Scientist: The target is a Sel1 repeat family protein from Burkholderiaceae: MNRTETRVLVKRVAQCRDPQAALSLYEHSIAAGHKRIALLRYMDARDLSVPMTQRHHAYACAVANALSDREMEAVARQALKRSRDRQAPPGNANGP

The starting antibody Fv is: VH: EVQLQESGPSLVKPSQTLSLTCSVTGDSFNNYEDSWIRKFPGNKLEYMGYIEYKGQREYHPSLKSRISITRDTSKNQYYLQLNSVTTEDTATYYCASYDPGVWGAGTTVTVSS VL: DIVLTQSPATLSVTPGDSVSLSCRASQSKKFFVHWYQQKSHESPRLLIKYFSSLLSGIPSRFSGSGSGTDFTLSINSVETEDFGMYFCQQDPYDLATFGGGTKLEIK

Modelled complex:
């Protein structure tokens, strides 16, 4: 997956709550060996009710066990913010 | 959103096989991951096992020799089998999505002569 | 195996009191904890996912916190509808496990 494809999927998750895009991003992160961002993408996918395999859960568990308590708190806060941002209406727009 | 309903016998004799069905409605069955949890008298919960949507299964080590979780995609149903039951298997049995948050109403099973 | 120990086992309070329920994991696995409420004759209801994320429709008087092995569910100003059992559950994965529960009851 190249950077252009990744940016499209990131926008689909953020703007359209696209569960398949969230899964594709997580699978990309697994293949790339990502740590923190993989865990964020796992949490995004779970927040969007993406069905997961045992392998998906095991990778996230391994990453979480390798992070410090401080890093885990930071990931959790960031995941919650991303969840709230996905549910927020578009920003205030003043009409013409 | 899924909706879950357990069904099966309310009374099973010791040494028999307990067989329960989880019927799933609402969302696509192909995306559902089924878990089985039981609540003993005294309010203790035990996660018995699950089957994920590609068919891999994981069972609680204490049950592994006598539990089976299976599915029938044509009927949107998941099945729990627990072999060789004893009175200690008396519990309320729930099916639930693997990702917590959606549980069936539960079915109480008594194991007694 | 991770064991989740909840304390206290029973917590007797008057409506209006604020309370905290404890869940302690036996190992420092950096994992997420969920909280459930179960009232009599009902199935468990998810209140908090990922130790602090409040589900839609759950009153804001509920909050979760914690890190490492120590997690807390707080209820500010308990209401009569809040009495029942509270369970913590670990996530991810090695088969989810549940704590033994805390019974919140009227004093």
């Amino acid at each position: 997956m190249n950077r252009t494809e990744t940016r499209v999927l990131v926008k689909r998750v953020a703007q359209c709550r696209d569960p398949q895009a969230a899964l594709s991003l997580y699978e990309h992160s697994i293949a790339a060996g990502h740590k923190r961002i993989a865990l964020l993408r796992y949490m995004d996918a779970r927040d969007l009710s993406v069905p997961m395999t045992q392998r998906h859960h095991a990778y996230a568990c391994a990453v979480a066990n390798a992070l410090s308590d401080r890093e885990m708190e930071a990931v959790a806060r960031q995941a919650l913010k991303r969840s709230r941002d996905r549910q927020a209406p578009p920003g205030n727009a003043n009409g013409p | 959103e899924v909706q879950l309903q357990e069904s099966g016998p309310s009374l099973v004799k010791p040494s028999q096989t307990l067989s329960l069905t989880c019927s799933v409605t609402g969302d696509s069955f192909n995306n559902y991951e089924d878990s089985w949890i039981r609540k003993f008298p005294g309010n203790k919960l035990e996660y018995m096992g699950y089957i994920e949507y590609k068919g891999q299964r994981e069972y609680h080590p204490s049950l592994k020799s006598r539990i089976s979780i299976t599915r029938d995609t044509s009927k949107n149903q998941y099945y729990l089998q627990l072999n060789s039951v004893t009175t200690e298997d008396t519990a309320t049995y729930y099916c639930a999505s693997y990702d917590p948050g959606v549980w069936g109403a539960g079915t109480t099973v008594t194991v007694s002569s | 195996d991770i064991v989740l120990t909840q304390s206290p086992a029973t917590l007797s309070v008057t409506p209006g009191d604020s309370v905290s329920l404890s869940c302690r994991a036996s190992q420092s696995k950096k994992f997420f904890v969920h909280w459930y409420q179960q009232k009599s004759h009902e199935s468990p209801r998810l209140l908090i996912k990922y130790f602090s994320s409040l589900l839609s429709g759950i009153p804001s008087r509920f909050s979760g916190s914690g890190s490492g092995t120590d997690f807390t569910l707080s209820i500010n100003s308990v209401e009569t509808e809040d009495f029942g059992m509270y369970f913590c559950q670990q996530d991810p994965y090695d088969l989810a496990t549940f704590g033994g529960g805390t019974k919140l009851e009227i004093k």

Where do they meet?

Colleague: On a largely helical surface that includes Arg46, Asp47, a loop around Met52, and nonpolar Met43, Met72, Ala76 and Leu80. All structures and binding changes here are computed, not measured. Numbering is sequential along each chain. Binder residues carry VH or VL; the rest are the target's.

Scientist: Take VH Glu33→Trp with VL Lys30→Arg, VL Phe32→Leu and VL Tyr93→His. The glutamate hydrogen-bonds to Met52's backbone, the lysine lies along the Ala64–Met72 stretch, the phenylalanine touches Leu39, Met43 and Met72, and the tyrosine grazes Cys61.

Colleague: Predicted affinity is about the same, so the starting design stays. In a shifted pose, tryptophan meets Met52, arginine pairs with Asp69 and histidine reaches His57, while leucine keeps only Met43. Gains and losses may cancel.

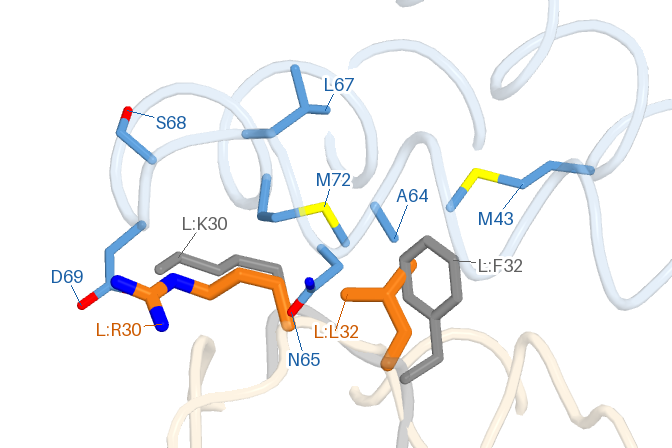
VL Lys30→Arg and VL Phe32→Leu near Met43, Asp69 and Met72, with old side chains gray, new ones orange and target residues blue. Here and below, any dashes link polar atoms that lie close in one sampled model; the description keeps to bonds found in a majority of the models.

Scientist: What about VL Phe31→Ser, where the ring has no steady contact?

Colleague: The modelled interaction hardly changes. Serine only brushes Met72, and the mutation is dropped.

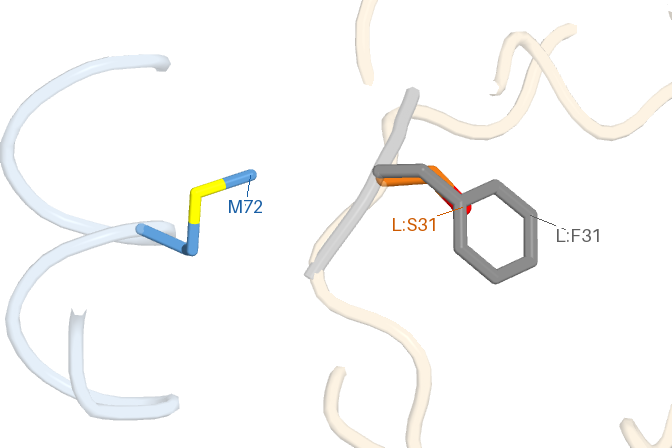
VL Phe31→Ser beside Met72.

Scientist: VL Ser53 rests against Leu80. How does VL Ser53→Ile do?

Colleague: It roughly ties in silico and isn't kept. Isoleucine adds Ala76, perhaps offset by VL Lys30 losing its hydrogen bond to Asn65.

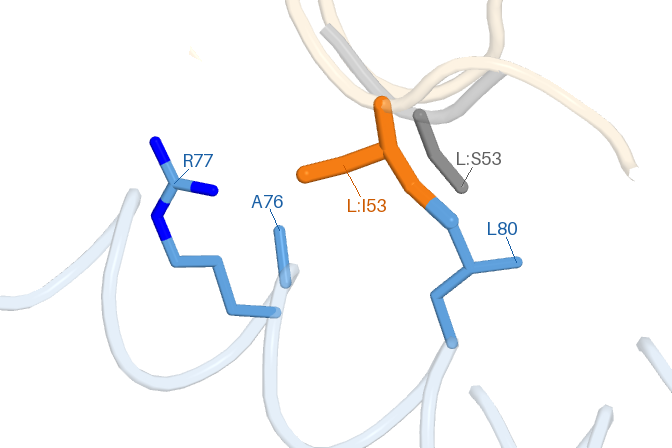
VL Ser53→Ile near Ala76 and Leu80.

Scientist: And VH Glu58→Ala with VL His34→Phe? The glutamate hydrogen-bonds to Gln54; the histidine has no steady partner.

Colleague: Predicted affinity stays level, and neither is retained. Alanine merely grazes Gln54 and phenylalanine finds no partner. A new bond from VH Arg57's backbone to Gln54 may compensate.

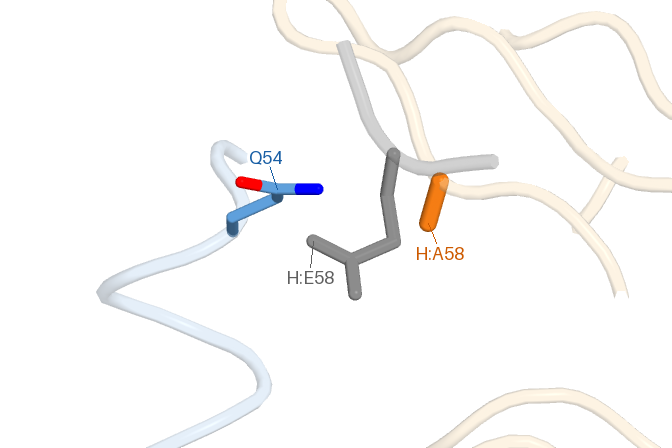
VH Glu58→Ala beside Gln54.

Scientist: VL Ser52 just reaches Leu80. What does VL Ser52→Leu do?

Colleague: The modelled interaction gets stronger, making this the best design so far. Leucine settles against Ala76 and Leu80, probably covering nonpolar helix surface that serine leaves exposed.

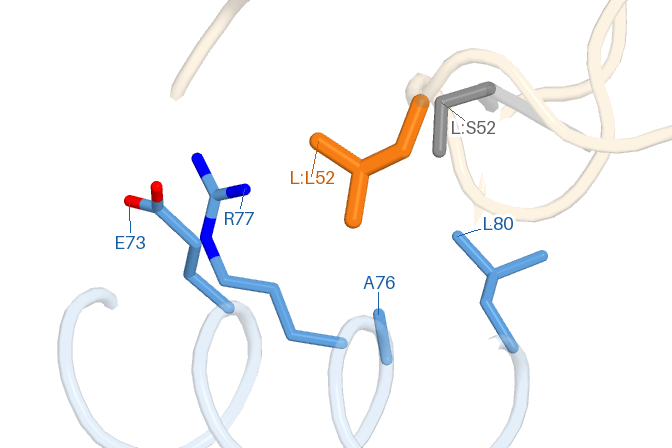
VL Ser52→Leu near Ala76 and Leu80.

Scientist: On that background, VL Phe32 touches Leu39, Met43, Met72 and Ala76. What of VL Phe32→Met?

Colleague: Predicted affinity is lower. The pose moves and methionine meets Cys61 instead. A broad, rigid ring seems to fill that hydrophobic patch better than a flexible chain.

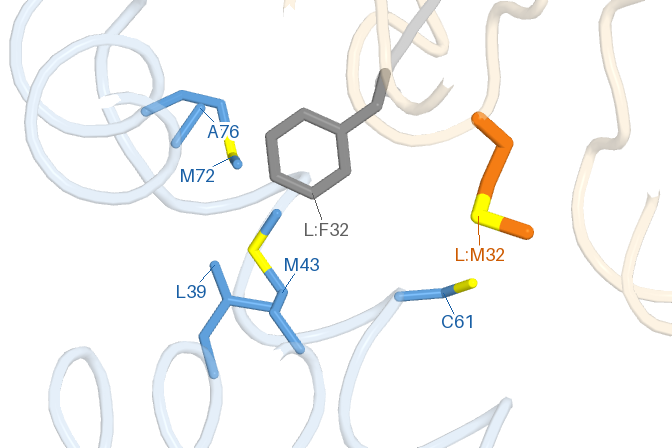
VL Phe32→Met with Leu39, Met43, Cys61 and Met72.

Scientist: And VL Tyr50→Lys? The tyrosine lies against Met43, Ala76, Ala79 and Leu80.

Colleague: That mutant underperforms in silico. The model cannot place it reliably, so its contacts are unknown, but a charge plausibly suits this nonpolar surface poorly.

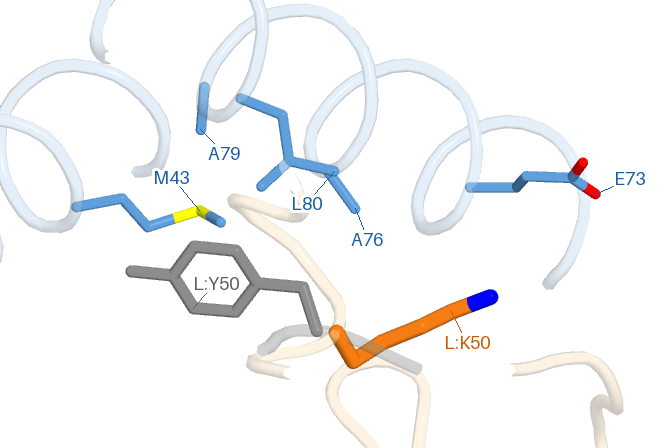
VL Tyr50→Lys overlaid on the earlier pose, near Met43, Ala76 and Leu80.

Scientist: In the framework, VL Lys49 forms a salt bridge with Asp47. What happens with VL Lys49→Tyr?

Colleague: It is far less likely to bind, by the model, and no dependable pose emerges. Neutral tyrosine cannot replace the charge pair, which probably explains the loss.

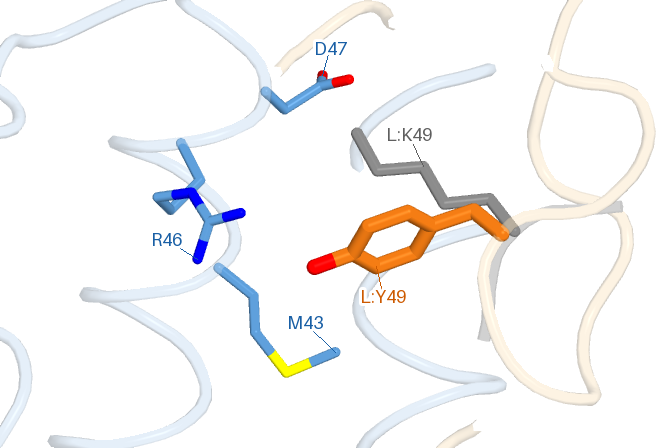
VL Lys49→Tyr overlaid on the earlier pose, near Arg46 and Asp47.

Scientist: VH Glu33 now rests on Pro51. How about VH Glu33→Asn?

Colleague: Predicted affinity is higher, and the mutation carries forward. Asparagine keeps Pro51 and hydrogen-bonds to Met52's backbone, while VH Glu52 regains a bond to Gln54's backbone. A short, neutral amide may fit this loop better.

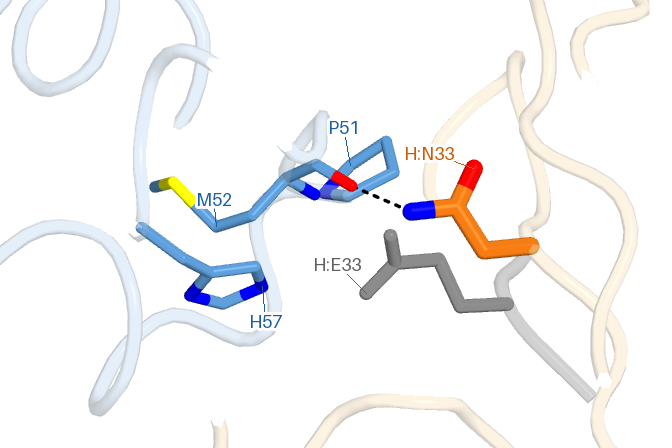
VH Glu33→Asn near Pro51 and Met52.

Scientist: VH Asp99 forms a salt bridge with Arg46. What about VH Asp99→Gly?

Colleague: The modelled interaction gets weaker. Glycine only skims Asp47, the binder shifts, and VH Phe29 loses Gln20, Val50 and Pro51. The bridge may help position VH.

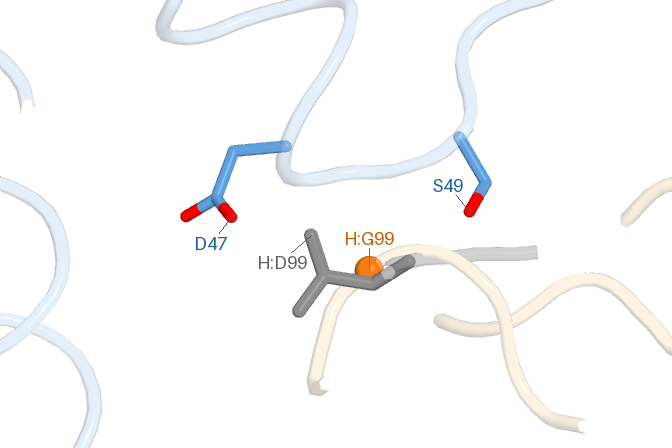
VH Asp99→Gly near Asp47 and Ser49.

Scientist: Consider VL Phe31→Tyr with VL Leu55→Arg. The phenylalanine now touches Cys61; the leucine has no steady contact.

Colleague: The pair is computed to be unfavorable. Tyrosine only grazes Met72, and arginine finds no partner. Losing Cys61 may matter, but either mutation could be responsible.

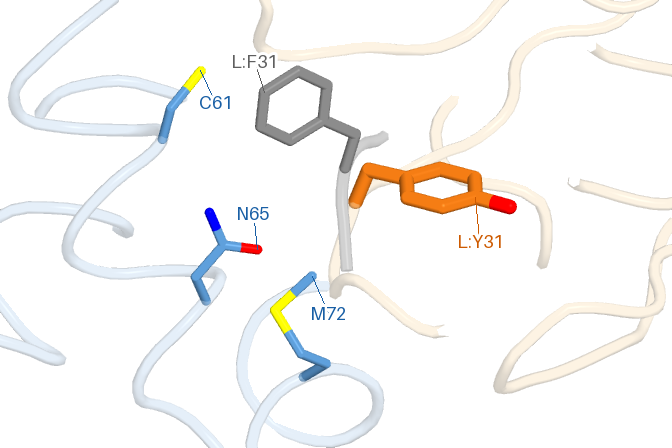
VL Phe31→Tyr with Cys61 and Met72.

Scientist: And VL Phe31→Asn alone, from that same Cys61 contact?

Colleague: Predicted affinity is lower. Asparagine makes no lasting contact, and VH Phe29 loses Gln20 and Val50. The ring's packing seems useful in this pose, though it is dispensable in the starting one.

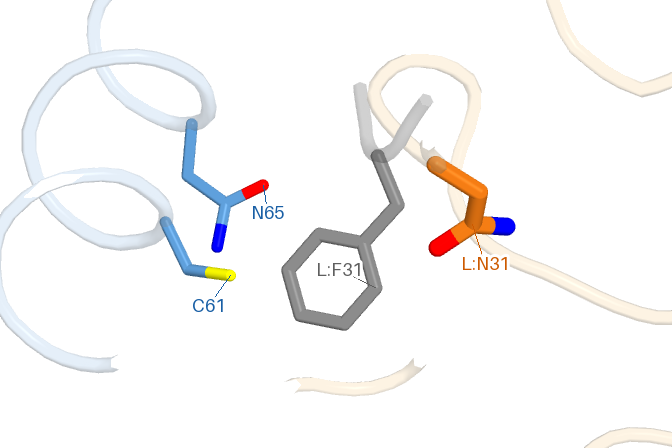
VL Phe31→Asn near Cys61 and Asn65.

Scientist: Suppose VL takes Phe31→Ser, Ser53→Thr, Tyr93→Ser and Ala96→Phe together. Beforehand, the phenylalanine touches Cys61, the serine grazes Leu80, the tyrosine covers Ala58 and Cys61, and the alanine has no steady partner.

Colleague: The modelled interaction gets much stronger, and all four join the best design so far. The pose shifts, with VL Phe96 against His57 and the other three touching only lightly. VH Tyr98 bonds to Met52's backbone, and VL Phe32 and VL Phe51 gain Ala76. Relocating aromatic bulk may improve the seating, but no single mutation can take the credit.

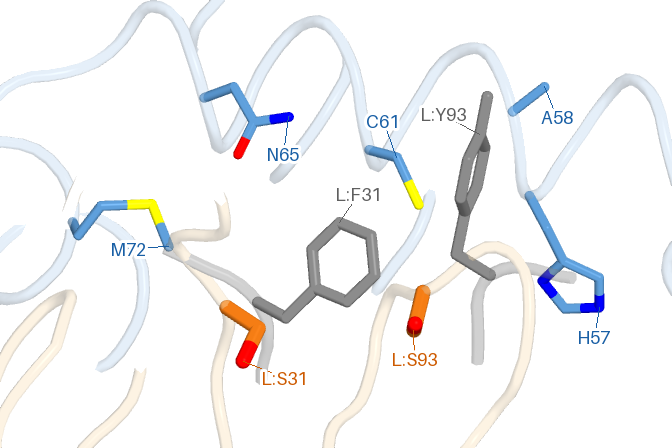
VL Tyr93→Ser and VL Phe31→Ser near His57, Cys61 and Met72.

Scientist: VL Thr53 only brushes Leu80. What does VL Thr53→Ile do?

Colleague: Predicted affinity is much lower. Isoleucine presses on Leu80, but VL Leu52 loses that contact and VH Tyr98 loses its Met52 bond. Since the starting design tolerates isoleucine, competition with the neighboring leucine is a plausible cause.

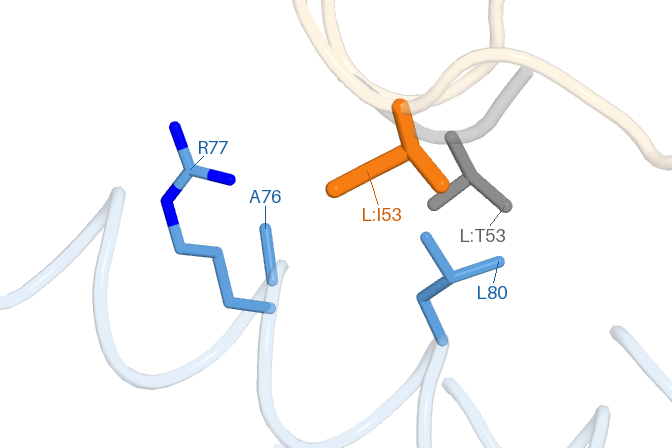
VL Thr53→Ile near Ala76, Arg77 and Leu80.

Scientist: And VH Asp99→Gly together with VL Thr53→Ile? The aspartate pairs with Arg46, and the threonine skims Leu80.

Colleague: This mutant underperforms by a wide margin in silico, with no reliable pose to interpret. That fits each mutation's earlier predicted cost.

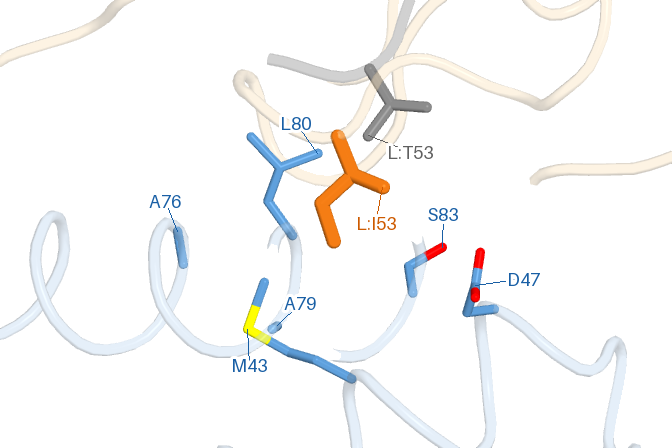
VL Thr53→Ile in the double mutant, with Ala76, Ala79 and Leu80.

Scientist: How about VH Tyr32→Asp with VL Asp94→Arg? The tyrosine has no steady contact; VL Asp94 grazes Ala58 and Cys61.

Colleague: The pair is computed to be favorable, and both are kept. Yet VH Asp32 has no partner, VL Arg94 only brushes Cys61, and VH Asn33 loses its Met52 bond. The contacts don't explain the gain.

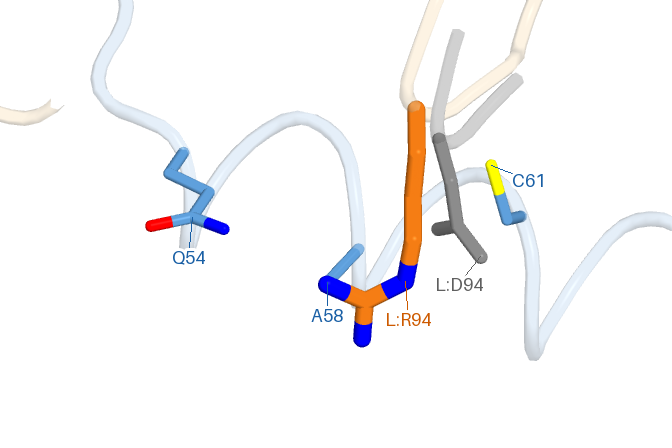
VL Asp94→Arg near Gln54, Ala58 and Cys61.

Scientist: VL Pro92 nestles against Tyr42, Ala60 and Cys61. What about VL Pro92→Met?

Colleague: The modelled interaction gets much weaker. Methionine touches Cys61 and Ala64 but gives up Tyr42 and Ala60, and VL Lys49's bridge to Asp47 disappears. Compact proline probably both fits here and holds its loop in shape.

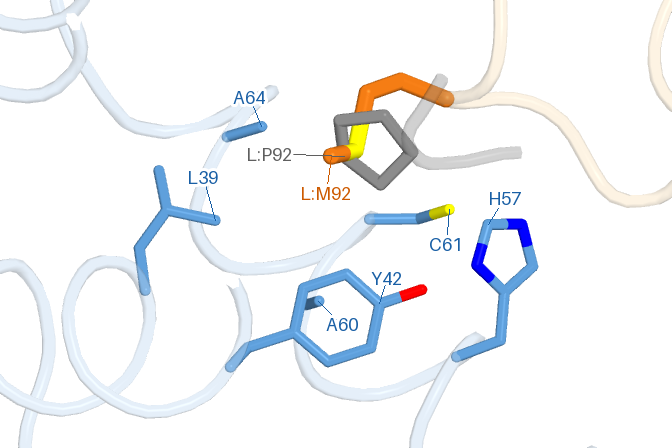
VL Pro92→Met with Tyr42, Ala60, Cys61 and Ala64.

Scientist: And VL Ser31→Tyr, where serine lightly touches Met72?

Colleague: By the model, it is far less likely to bind. Tyrosine still only grazes Met72, and VH Glu58 loses its Gln54 bond. This pose may not accommodate the bulk, though the local contacts don't show why.

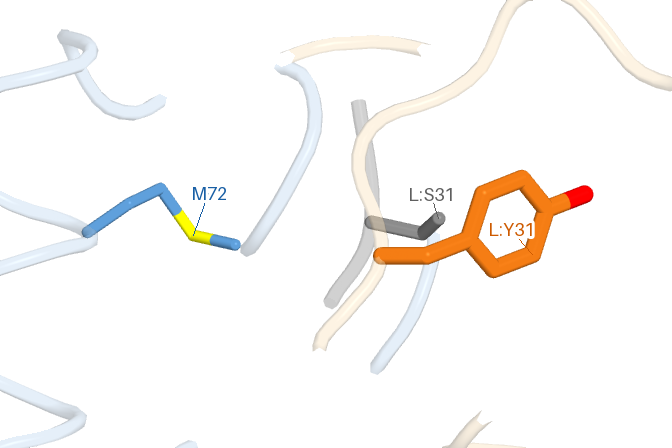
VL Ser31→Tyr beside Met72.

Scientist: Which design comes out best overall?

Colleague: The one with Tyr32→Asp and Glu33→Asn in VH, plus Phe31→Ser, Ser52→Leu, Ser53→Thr, Tyr93→Ser, Asp94→Arg and Ala96→Phe in VL. Its interface is confidently modelled, and its predicted affinity is much higher than the starting design's.

Its sequence is: VH: EVQLQESGPSLVKPSQTLSLTCSVTGDSFNNDNDSWIRKFPGNKLEYMGYIEYKGQREYHPSLKSRISITRDTSKNQYYLQLNSVTTEDTATYYCASYDPGVWGAGTTVTVSS VL: DIVLTQSPATLSVTPGDSVSLSCRASQSKKSFVHWYQQKSHESPRLLIKYFLTLLSGIPSRFSGSGSGTDFTLSINSVETEDFGMYFCQQDPSRLFTFGGGTKLEIK

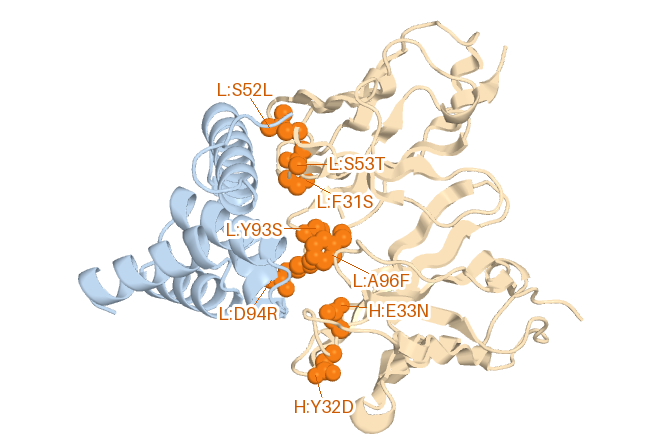
The final complex, with the target pale blue, the binder pale orange and side chains that differ from the start as orange spheres.

Scientist: So what does this target want from a binder?

Colleague: The predictions favor hydrophobic cover on its helices: aromatic VL Phe32 and VL Tyr50 around Met43, aliphatic VL Leu52 on Ala76, and compact VL Pro92 against Tyr42, Ala60 and Cys61. They also favor complementary charges, with VL Lys49 facing Asp47 and acidic residues near Arg46. VL Asp91 makes that bridge in the final design, while VH Asp99 matters in earlier ones.

Near the Met52 loop, the model prefers asparagine to glutamate at VH 33. Small polar residues at VL 31, 53 and 93 with an aromatic at VL 96 are favored as a set. In that setting, the predictions argue against tyrosine at VL 31 and isoleucine at VL 53. More broadly, they disfavor removing the salt bridges or trading the rings at VL 32, 50 and 92 for long, flexible side chains.